The surface this nanobody covers is largely helical, with leucines and alanines offering nonpolar contact alongside glutamates, glutamines and exposed backbone. It belongs to the carrier domain of Pks15/1, the phenolphthiocerol synthesis polyketide synthase of Mycobacterium bovis.

Target sequence: ELLVGLVCLQAAAVLGRPSAEDVDPDTEFGDLGFDSLTAVELRNRLKTATGLTLPPTVIFDHPTPTAVAEYVAQQM

Starting nanobody: QLQLVESGGGLVQAGGSLRLSCTASGSTAIMGWFRQGPGKEREFVAVIVTKTGATYYVDSVKGRFTISRDNAKNTLYLQMNSLKSEDTAVYYCAARSSEPGDRRDYWGKGTRVTVSS

Co-folded model of the target and the binder:
């Protein structure tokens, strides 16, 4: 839940939404309104936040906030 | 087993301040605070990443709450300023261990904060 909260906050910021509560963690990023550019921006934000090396494709490979959070948790 | 012990909750007047503490029994990768108000679902409040020191907050507390850590004491803090009645909740410390292979989130028992008008 900690990392899901972080991912949703970053996703909301990338989409220009006012609150992380508007980001359903089980909805696919494409359905949330992400495209190729915003997916890269989310990856970059998560890389900075965690200090991890994340593949540029991480948002495509793990296409929901929950899936990304699980992947990131495994790397920490 | 990572154990988390919160303290610092209490009754405070609106506009006042409180500082919550959470001591962890072991190494953490990420720590944070959640809260559950009366009749509401538990909500994310703030998080700090141990390695980078990066902090993130839910919008409703930005500018009023500050999350921080004391590495020497292995203690997480939440400084809550300009408290409002809607901040009334049980506040839970949460952490993920930095131990290899431990993928669980650990939770404290919570500390109650009541903000009176």
């Amino acid at each position: 839940e900690l990392l899901v909260g972080l991912v949703c906050l970053q996703a909301a910021a990338v989409l220009g939404r006012p609150s992380a509560e508007d980001v359903d963690p089980d909805t696919e990023f494409g359905d949330l309104g992400f495209d190729s550019l915003t997916a890269v921006e989310l990856r970059n934000r998560l890389k900075t936040a965690t200090g991890l090396t994340l593949p540029p494709t991480v948002i495509f490979d793990h296409p929901t906030p929950t899936a990304v959070a699980e992947y990131v948790a495994q790397q920490m | 087993q990572l154990q988390l012990v919160e303290s610092g909750g209490g009754l405070v007047q609106a506009g006042g301040s409180l500082r919550l503490s959470c001591t962890a029994s072991g190494s953490t990768a990420i720590m944070g605070w959640f809260r559950q108000g009366p009749g509401k679902e538990r909500e994310f409040v703030a998080v700090i990443v141990t390695k980078t020191g990066a902090t993130y907050y839910v919008d409703s507390v930005k500018g009023r709450f500050t999350i921080s850590r004391d590495n020497a004491k292995n203690t997480l803090y939440l400084q809550m300023n300009s408290l409002k009645s809607e901040d009334t909740a049980v506040y839970y410390c949460a952490a993920r261990s930095s131990e290899p292979g431990d993928r669980r989130d650990y939770w404290g028992k919570g500390t109650r904060v009541t903000v009176s008008s």

However plausible, the structures and binding effects here are all computed, not measured. Numbering is sequential along each chain, not an antibody scheme, and residues are the binder's unless called the target's. Each mutant is compared with the parent sequence, the best design so far, which changes only where stated.

## Mutant 1

What do Tyr56Trp, Arg96Trp and Asp105Ser do?

Prediction: The mutant greatly underperforms in silico. Tyr56 lay against target Leu6, Gln10 and Ala49, Arg96 against target Ala73, and Asp105 hydrogen-bonded to the target's Glu1 backbone. No reliable pose remains, so crowding by the tryptophans is only a guess.

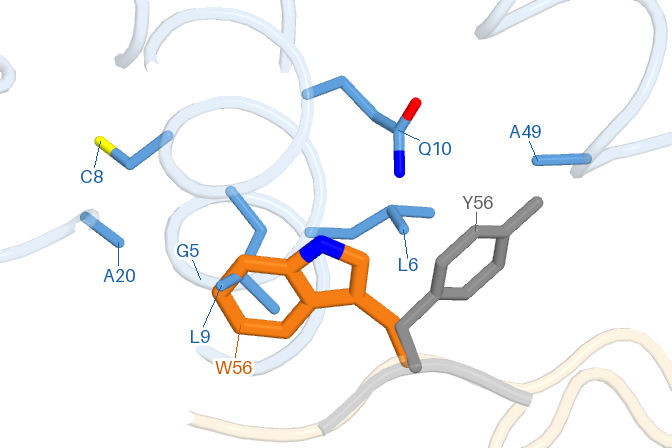
Tyr56Trp overlaid on the parent's pose near target Leu6, Gln10 and Ala49, with the old side chain gray, the new orange and target residues blue. Here and below, any dashes link polar atoms that lie close in one sampled model; the discussion ignores those that don't recur across predictions.

## Mutant 2

How do Ala29Met, Ile30Phe and Arg103Asn fare?

Prediction: They are predicted to be severely damaging. Ala29 met target Met76, Ile30 target Leu2 and Leu3, and Arg103 target Gln74. The mutant cannot be placed confidently; perhaps the larger hydrophobic side chains lack room.

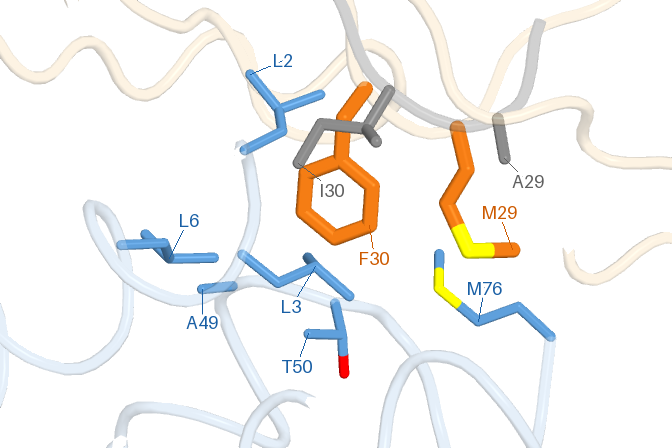
Ile30Phe and Ala29Met beside target Leu2, Leu3 and Met76.

## Mutant 3

What follows from Met31Ile and Val49Ile?

Prediction: This mutant far outperforms in silico and becomes the parent sequence. Position 31 stops grazing target Leu2, while Ile49 settles against target Met76, which valine only brushed. Ile30 gains target Ala73 and Met76, and Arg96 a salt bridge to target Glu70, although some other contacts lapse. The extra carbon at 49 may fill a gap, but neither edit is isolated.

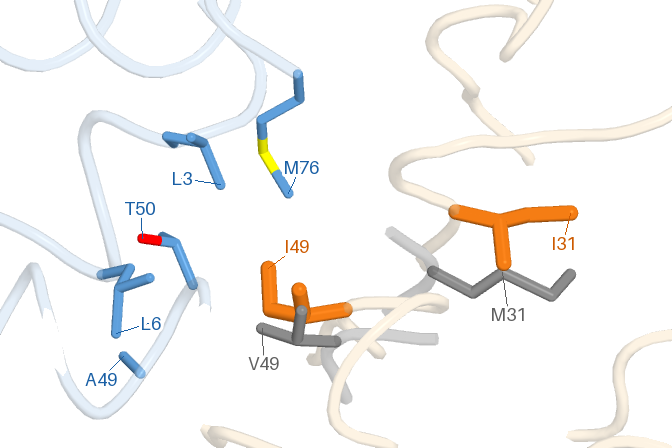
Val49Ile and Met31Ile with target Leu6, Thr50 and Met76.

## Mutant 4

What about Ile49Val with Gly101Asp?

Prediction: The pair underperforms in silico. The shorter Val49 trades target Met76 for target Thr50, while position 101 has no lasting contact either way. Poorer nonpolar filling is plausible, though the added charge may contribute.

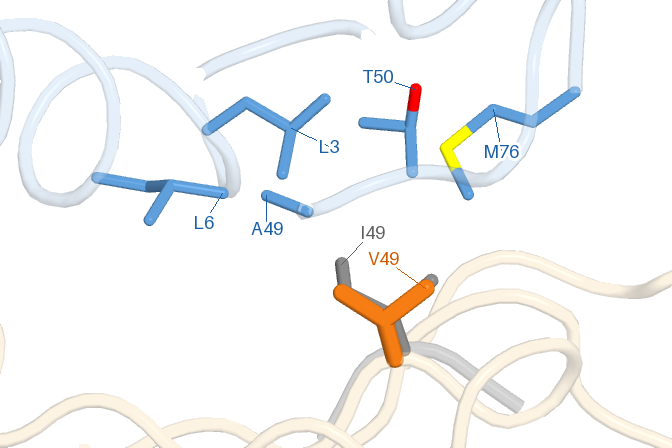
Ile49Val near target Thr50 and Met76.

## Mutant 5

How do Arg96Ile and Asp105Ile affect binding?

Prediction: They are predicted to be highly damaging. Arg96 paired with target Glu70 and hydrogen-bonded to the target's Ala73 backbone; an isoleucine side chain can do neither. Asp105 touched target Leu2, near the like charge of target Glu70. Any relief from repulsion seems insufficient, and no dependable pose emerges.

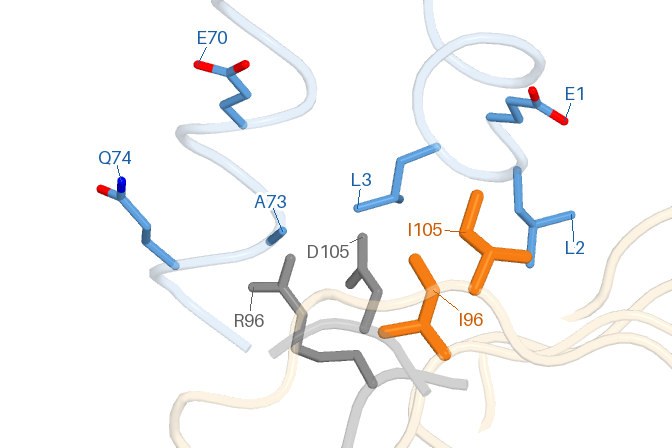
Arg96Ile and Asp105Ile with target Leu2, Glu70 and Ala73.

## Mutant 6

What happens with Ile30Leu, Tyr56Phe and Arg96Gln?

Prediction: In silico, the mutant underperforms badly. Leu30 keeps target Leu2 and Leu3 but loses Ala73 and Met76, and neutral Gln96 forfeits the salt bridge. Phe56 adds target Leu9 and Gln10, apparently without compensating.

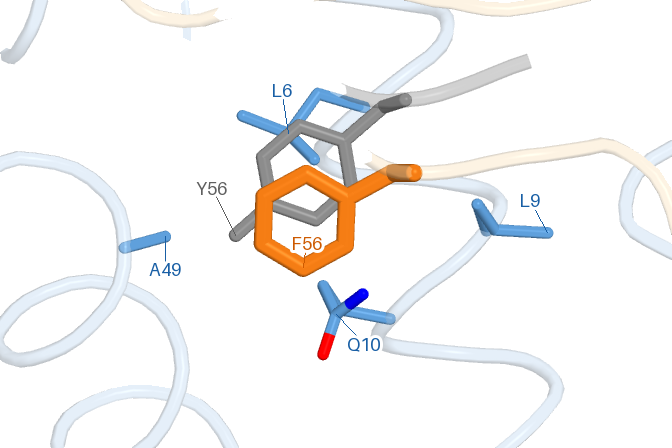
Tyr56Phe among target Leu6, Leu9, Gln10 and Ala49.

## Mutant 7

Where do Thr52Tyr and Tyr56Ala lead?

Prediction: They are predicted to be very damaging. Thr52 hydrogen-bonded to the target's Ala49 backbone, and Tyr56 covered target Leu6 and Ala49. Tyrosine may crowd the first site and alanine underfill the second, but there is no trustworthy pose to check.

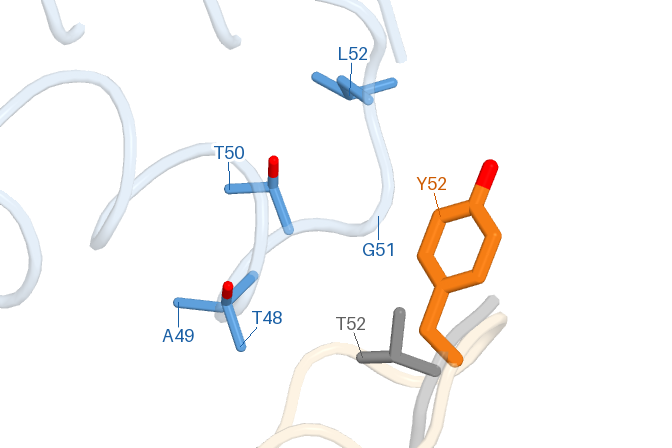
Thr52Tyr beside target Ala49 and Thr50.

## Mutant 8

How do Ile31Ser, Lys51Gly and Arg103Lys compare?

Prediction: The mutant underperforms in silico by a wide margin. Gly51 loses a hydrogen bond to the target's Gly51 backbone, and Lys103 touches target Gln74 without arginine's hydrogen bond. Ser31 skims target Leu2, while Ala29 and Ile30 release target Met76, suggesting that their loop shifts.

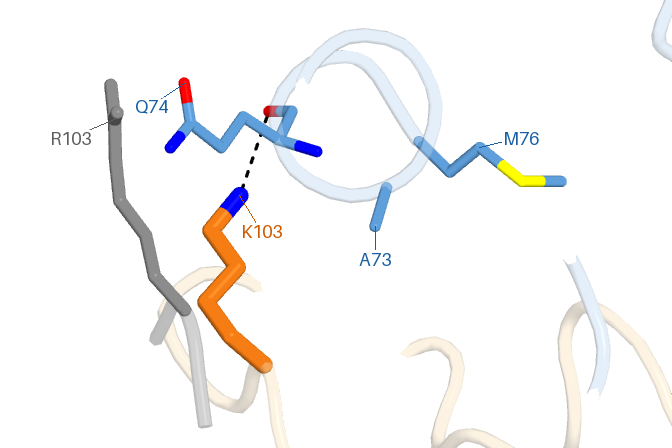
Arg103Lys near target Gln74.

## Mutant 9

What comes of Ile49Val, Arg96Leu and Arg103Tyr?

Prediction: Together they are predicted to be strongly damaging. Val49 only brushes target Met76. Leu96 meets target Ala73 and Met76, and Tyr103 target Ala73 and Gln74, but both arginines' polar bonds vanish. Nonpolar contact seems a poor substitute here.

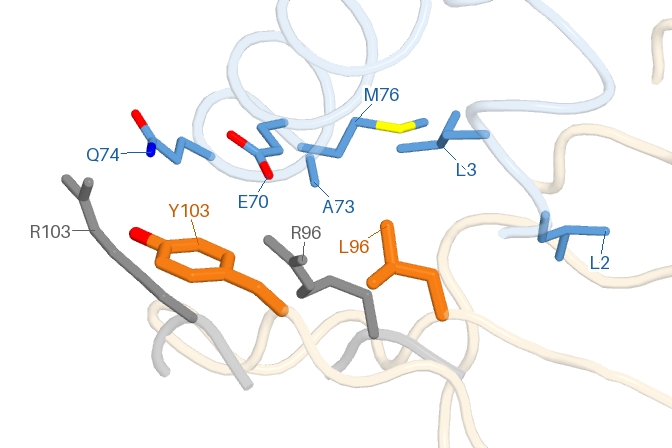
Arg96Leu and Arg103Tyr with target Glu70, Ala73 and Gln74.

## Mutant 10

What do Lys51Arg and Arg103Asn bring?

Prediction: They are predicted to be advantageous and enter the parent sequence. Hydrogen bonds to target Gly51 and Gln74 give way to glancing contacts. Glu43 no longer sits near target Glu21, possibly easing repulsion, but the edited residues' contacts do not explain the gain.

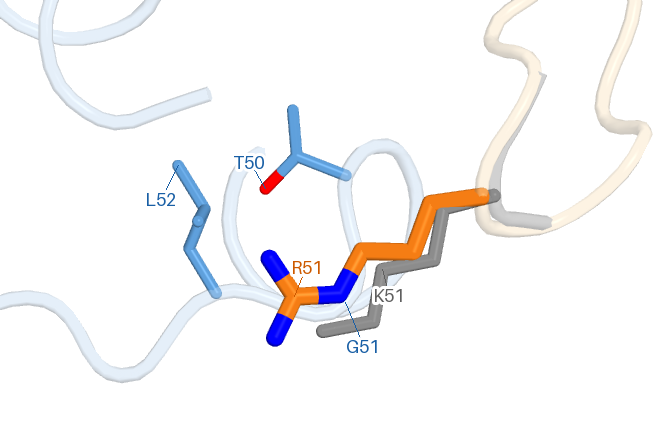
Lys51Arg beside target Thr50, Gly51 and Leu52.

## Mutant 11

How about Ile31Met with Glu99Arg?

Prediction: The edits are predicted to be tolerated, performing about like the parent sequence, and are not kept. Neither position steadily touches the target before or after, though Asn103 now rests against target Gln74.

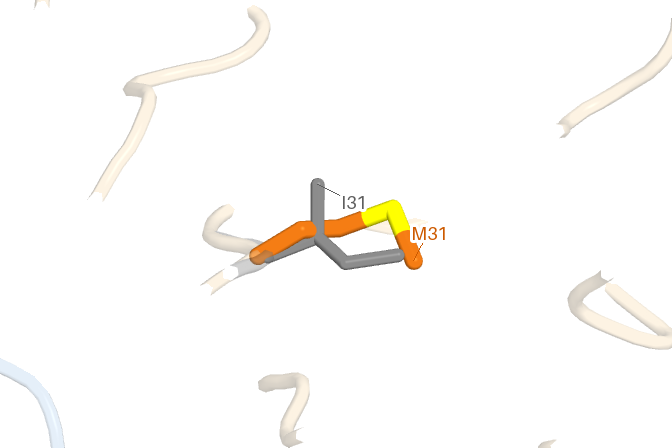
Ile31Met, with no target residue close enough to draw.

## Mutant 12

What results from Ile49Val, Asn103Tyr and Arg104Asn?

Prediction: This combination underperforms in silico. In the parent sequence Ile49 now leans on target Leu6, which valine scarcely reaches. Tyr103 meets target Gln74, and position 104 stays out of contact. Arg42 and Trp107 both lose target Glu1, which may add to the cost.

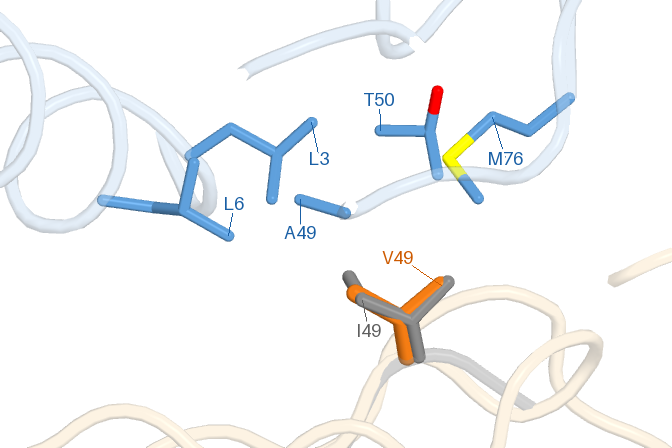
Ile49Val near target Leu6 and Met76.

## Mutant 13

How does the binder take Tyr56Pro and Asn103Pro?

Prediction: The prolines are predicted to be damaging. Pro56 retains target Leu6 and Ala49, but Pro103 leaves target Gln74, Ala29 loses target Met76, and Thr52 switches its hydrogen bond from target Ala49 to target Thr50. Proline's constrained backbone may reshape the binding loops.

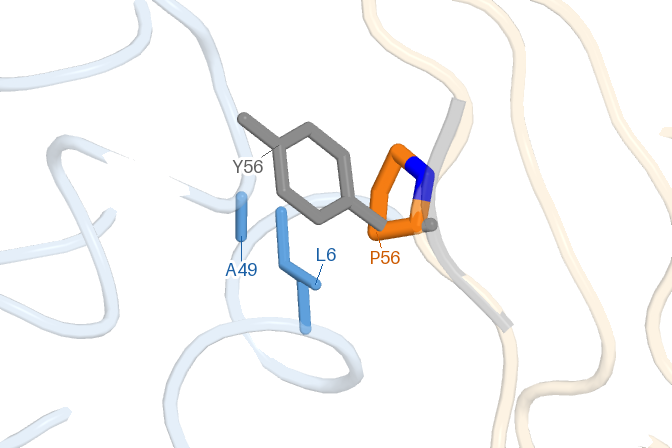
Tyr56Pro near target Leu6 and Ala49, with the parent overlaid on the new pose.

## Mutant 14

What is the effect of Tyr56Lys and Asp105Ala?

Prediction: The mutant underperforms sharply in silico. Tyr56 covered target Leu6 and Ala49, and Asp105 touched target Leu2. Charged lysine probably suits that nonpolar patch poorly, though no convincing pose is available to show it.

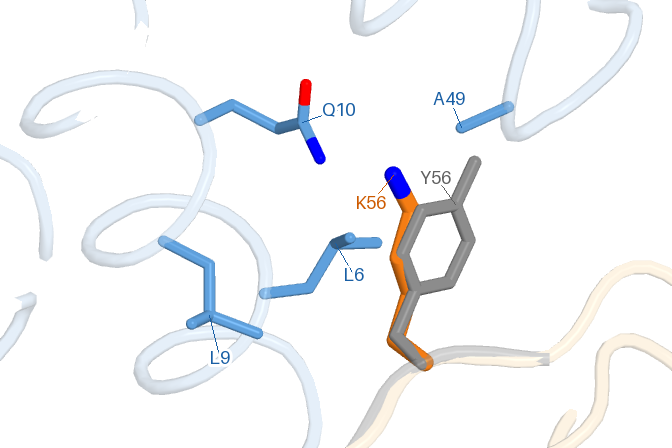
Tyr56Lys overlaid on the parent's pose near target Leu6 and Ala49.

## Mutant 15

How do Ile31Ser, Arg51Ser and Asn103Lys perform?

Prediction: They are predicted to be heavily damaging. Ser31 grazes target Leu2, Lys103 meets target Gln74, and Ser51 brushes target Thr50 without arginine's reach to target Gly51 and Leu52. Asp59 also loses its hydrogen bond to the target's Ala20 backbone, suggesting a wider shift.

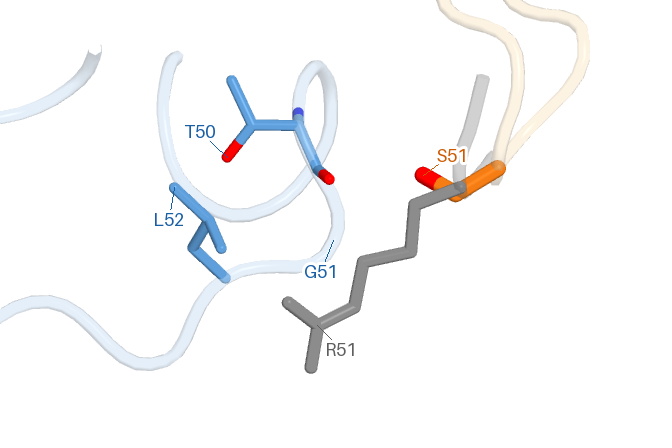
Arg51Ser beside target Thr50, Gly51 and Leu52.

## Mutant 16

What happens under Ile49Met and Arg51His?

Prediction: In silico, the pair greatly underperforms. Met49 exchanges target Leu6 for target Thr50 and Met76, His51 makes no lasting contact, and Glu43 again approaches target Glu21. Touching target Met76 is apparently not enough; isoleucine's shape may matter.

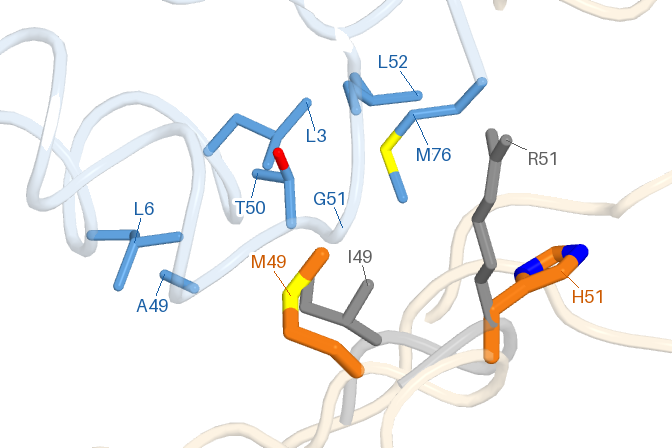
Ile49Met and Arg51His with target Leu6, Thr50 and Met76.

## Mutant 17

What do Ile31Met, Thr50Val and Glu99Arg yield?

Prediction: The mutant outperforms in silico and becomes the parent sequence. None of these positions steadily contacts the target before or after. Mutant 11 carried the other edits without benefit, which points to Thr50Val. Replacing its hydroxyl with a methyl may act indirectly: Val47 gains target Leu6, and Asp105 hydrogen-bonds to the target's Glu1 backbone.

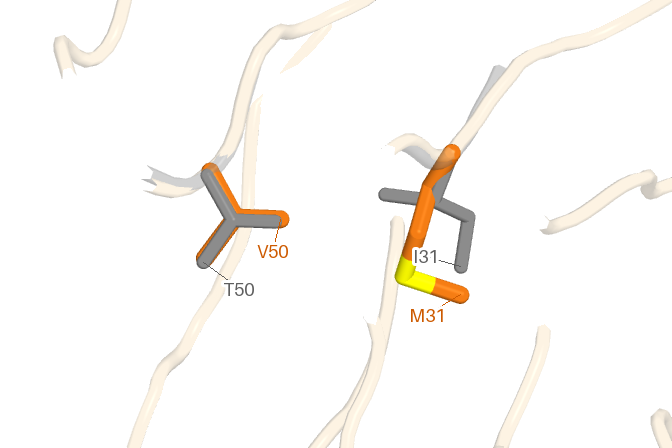
Ile31Met and Thr50Val, with no target residue near enough to show.

## The best design

Mutant 17 far outperforms the starting nanobody in silico, with a confidently modelled interface. It carries Val49Ile, Thr50Val, Lys51Arg, Glu99Arg and Arg103Asn.

Its sequence: QLQLVESGGGLVQAGGSLRLSCTASGSTAIMGWFRQGPGKEREFVAVIIVRTGATYYVDSVKGRFTISRDNAKNTLYLQMNSLKSEDTAVYYCAARSSRPGDNRDYWGKGTRVTVSS

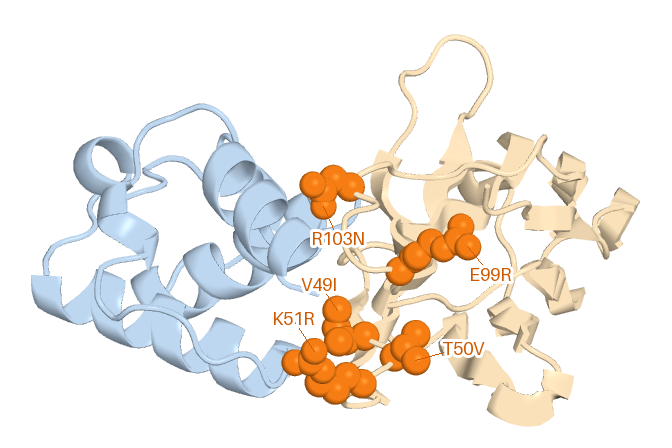
The final complex, target pale blue and binder pale orange, with side chains that differ from the start as orange spheres.

## What this target wants

The predictions favor nonpolar cover for the target's Leu2, Leu3, Leu6, Leu9 and Met76, supplied by small Ala29, branched Ile30, Val47 and Ile49, and aromatic Phe34, Phe44, Tyr56 and Trp107. Around it, they favor Arg42 and Arg96 pairing with target Glu1 and Glu70, and Arg51, Thr52, Asp59 and Asp105 hydrogen-bonding to target backbone. Asparagine suffices at 103, and valine suits 50 without direct contact.

The cautions are tentative because edits came in groups. The predictions argue against removing the charge at 96, replacing Ile49 with valine or methionine, enlarging 29, 30 or 52, shortening 51 to glycine, serine or histidine, putting serine at 31, and giving up Tyr56 or Asp105.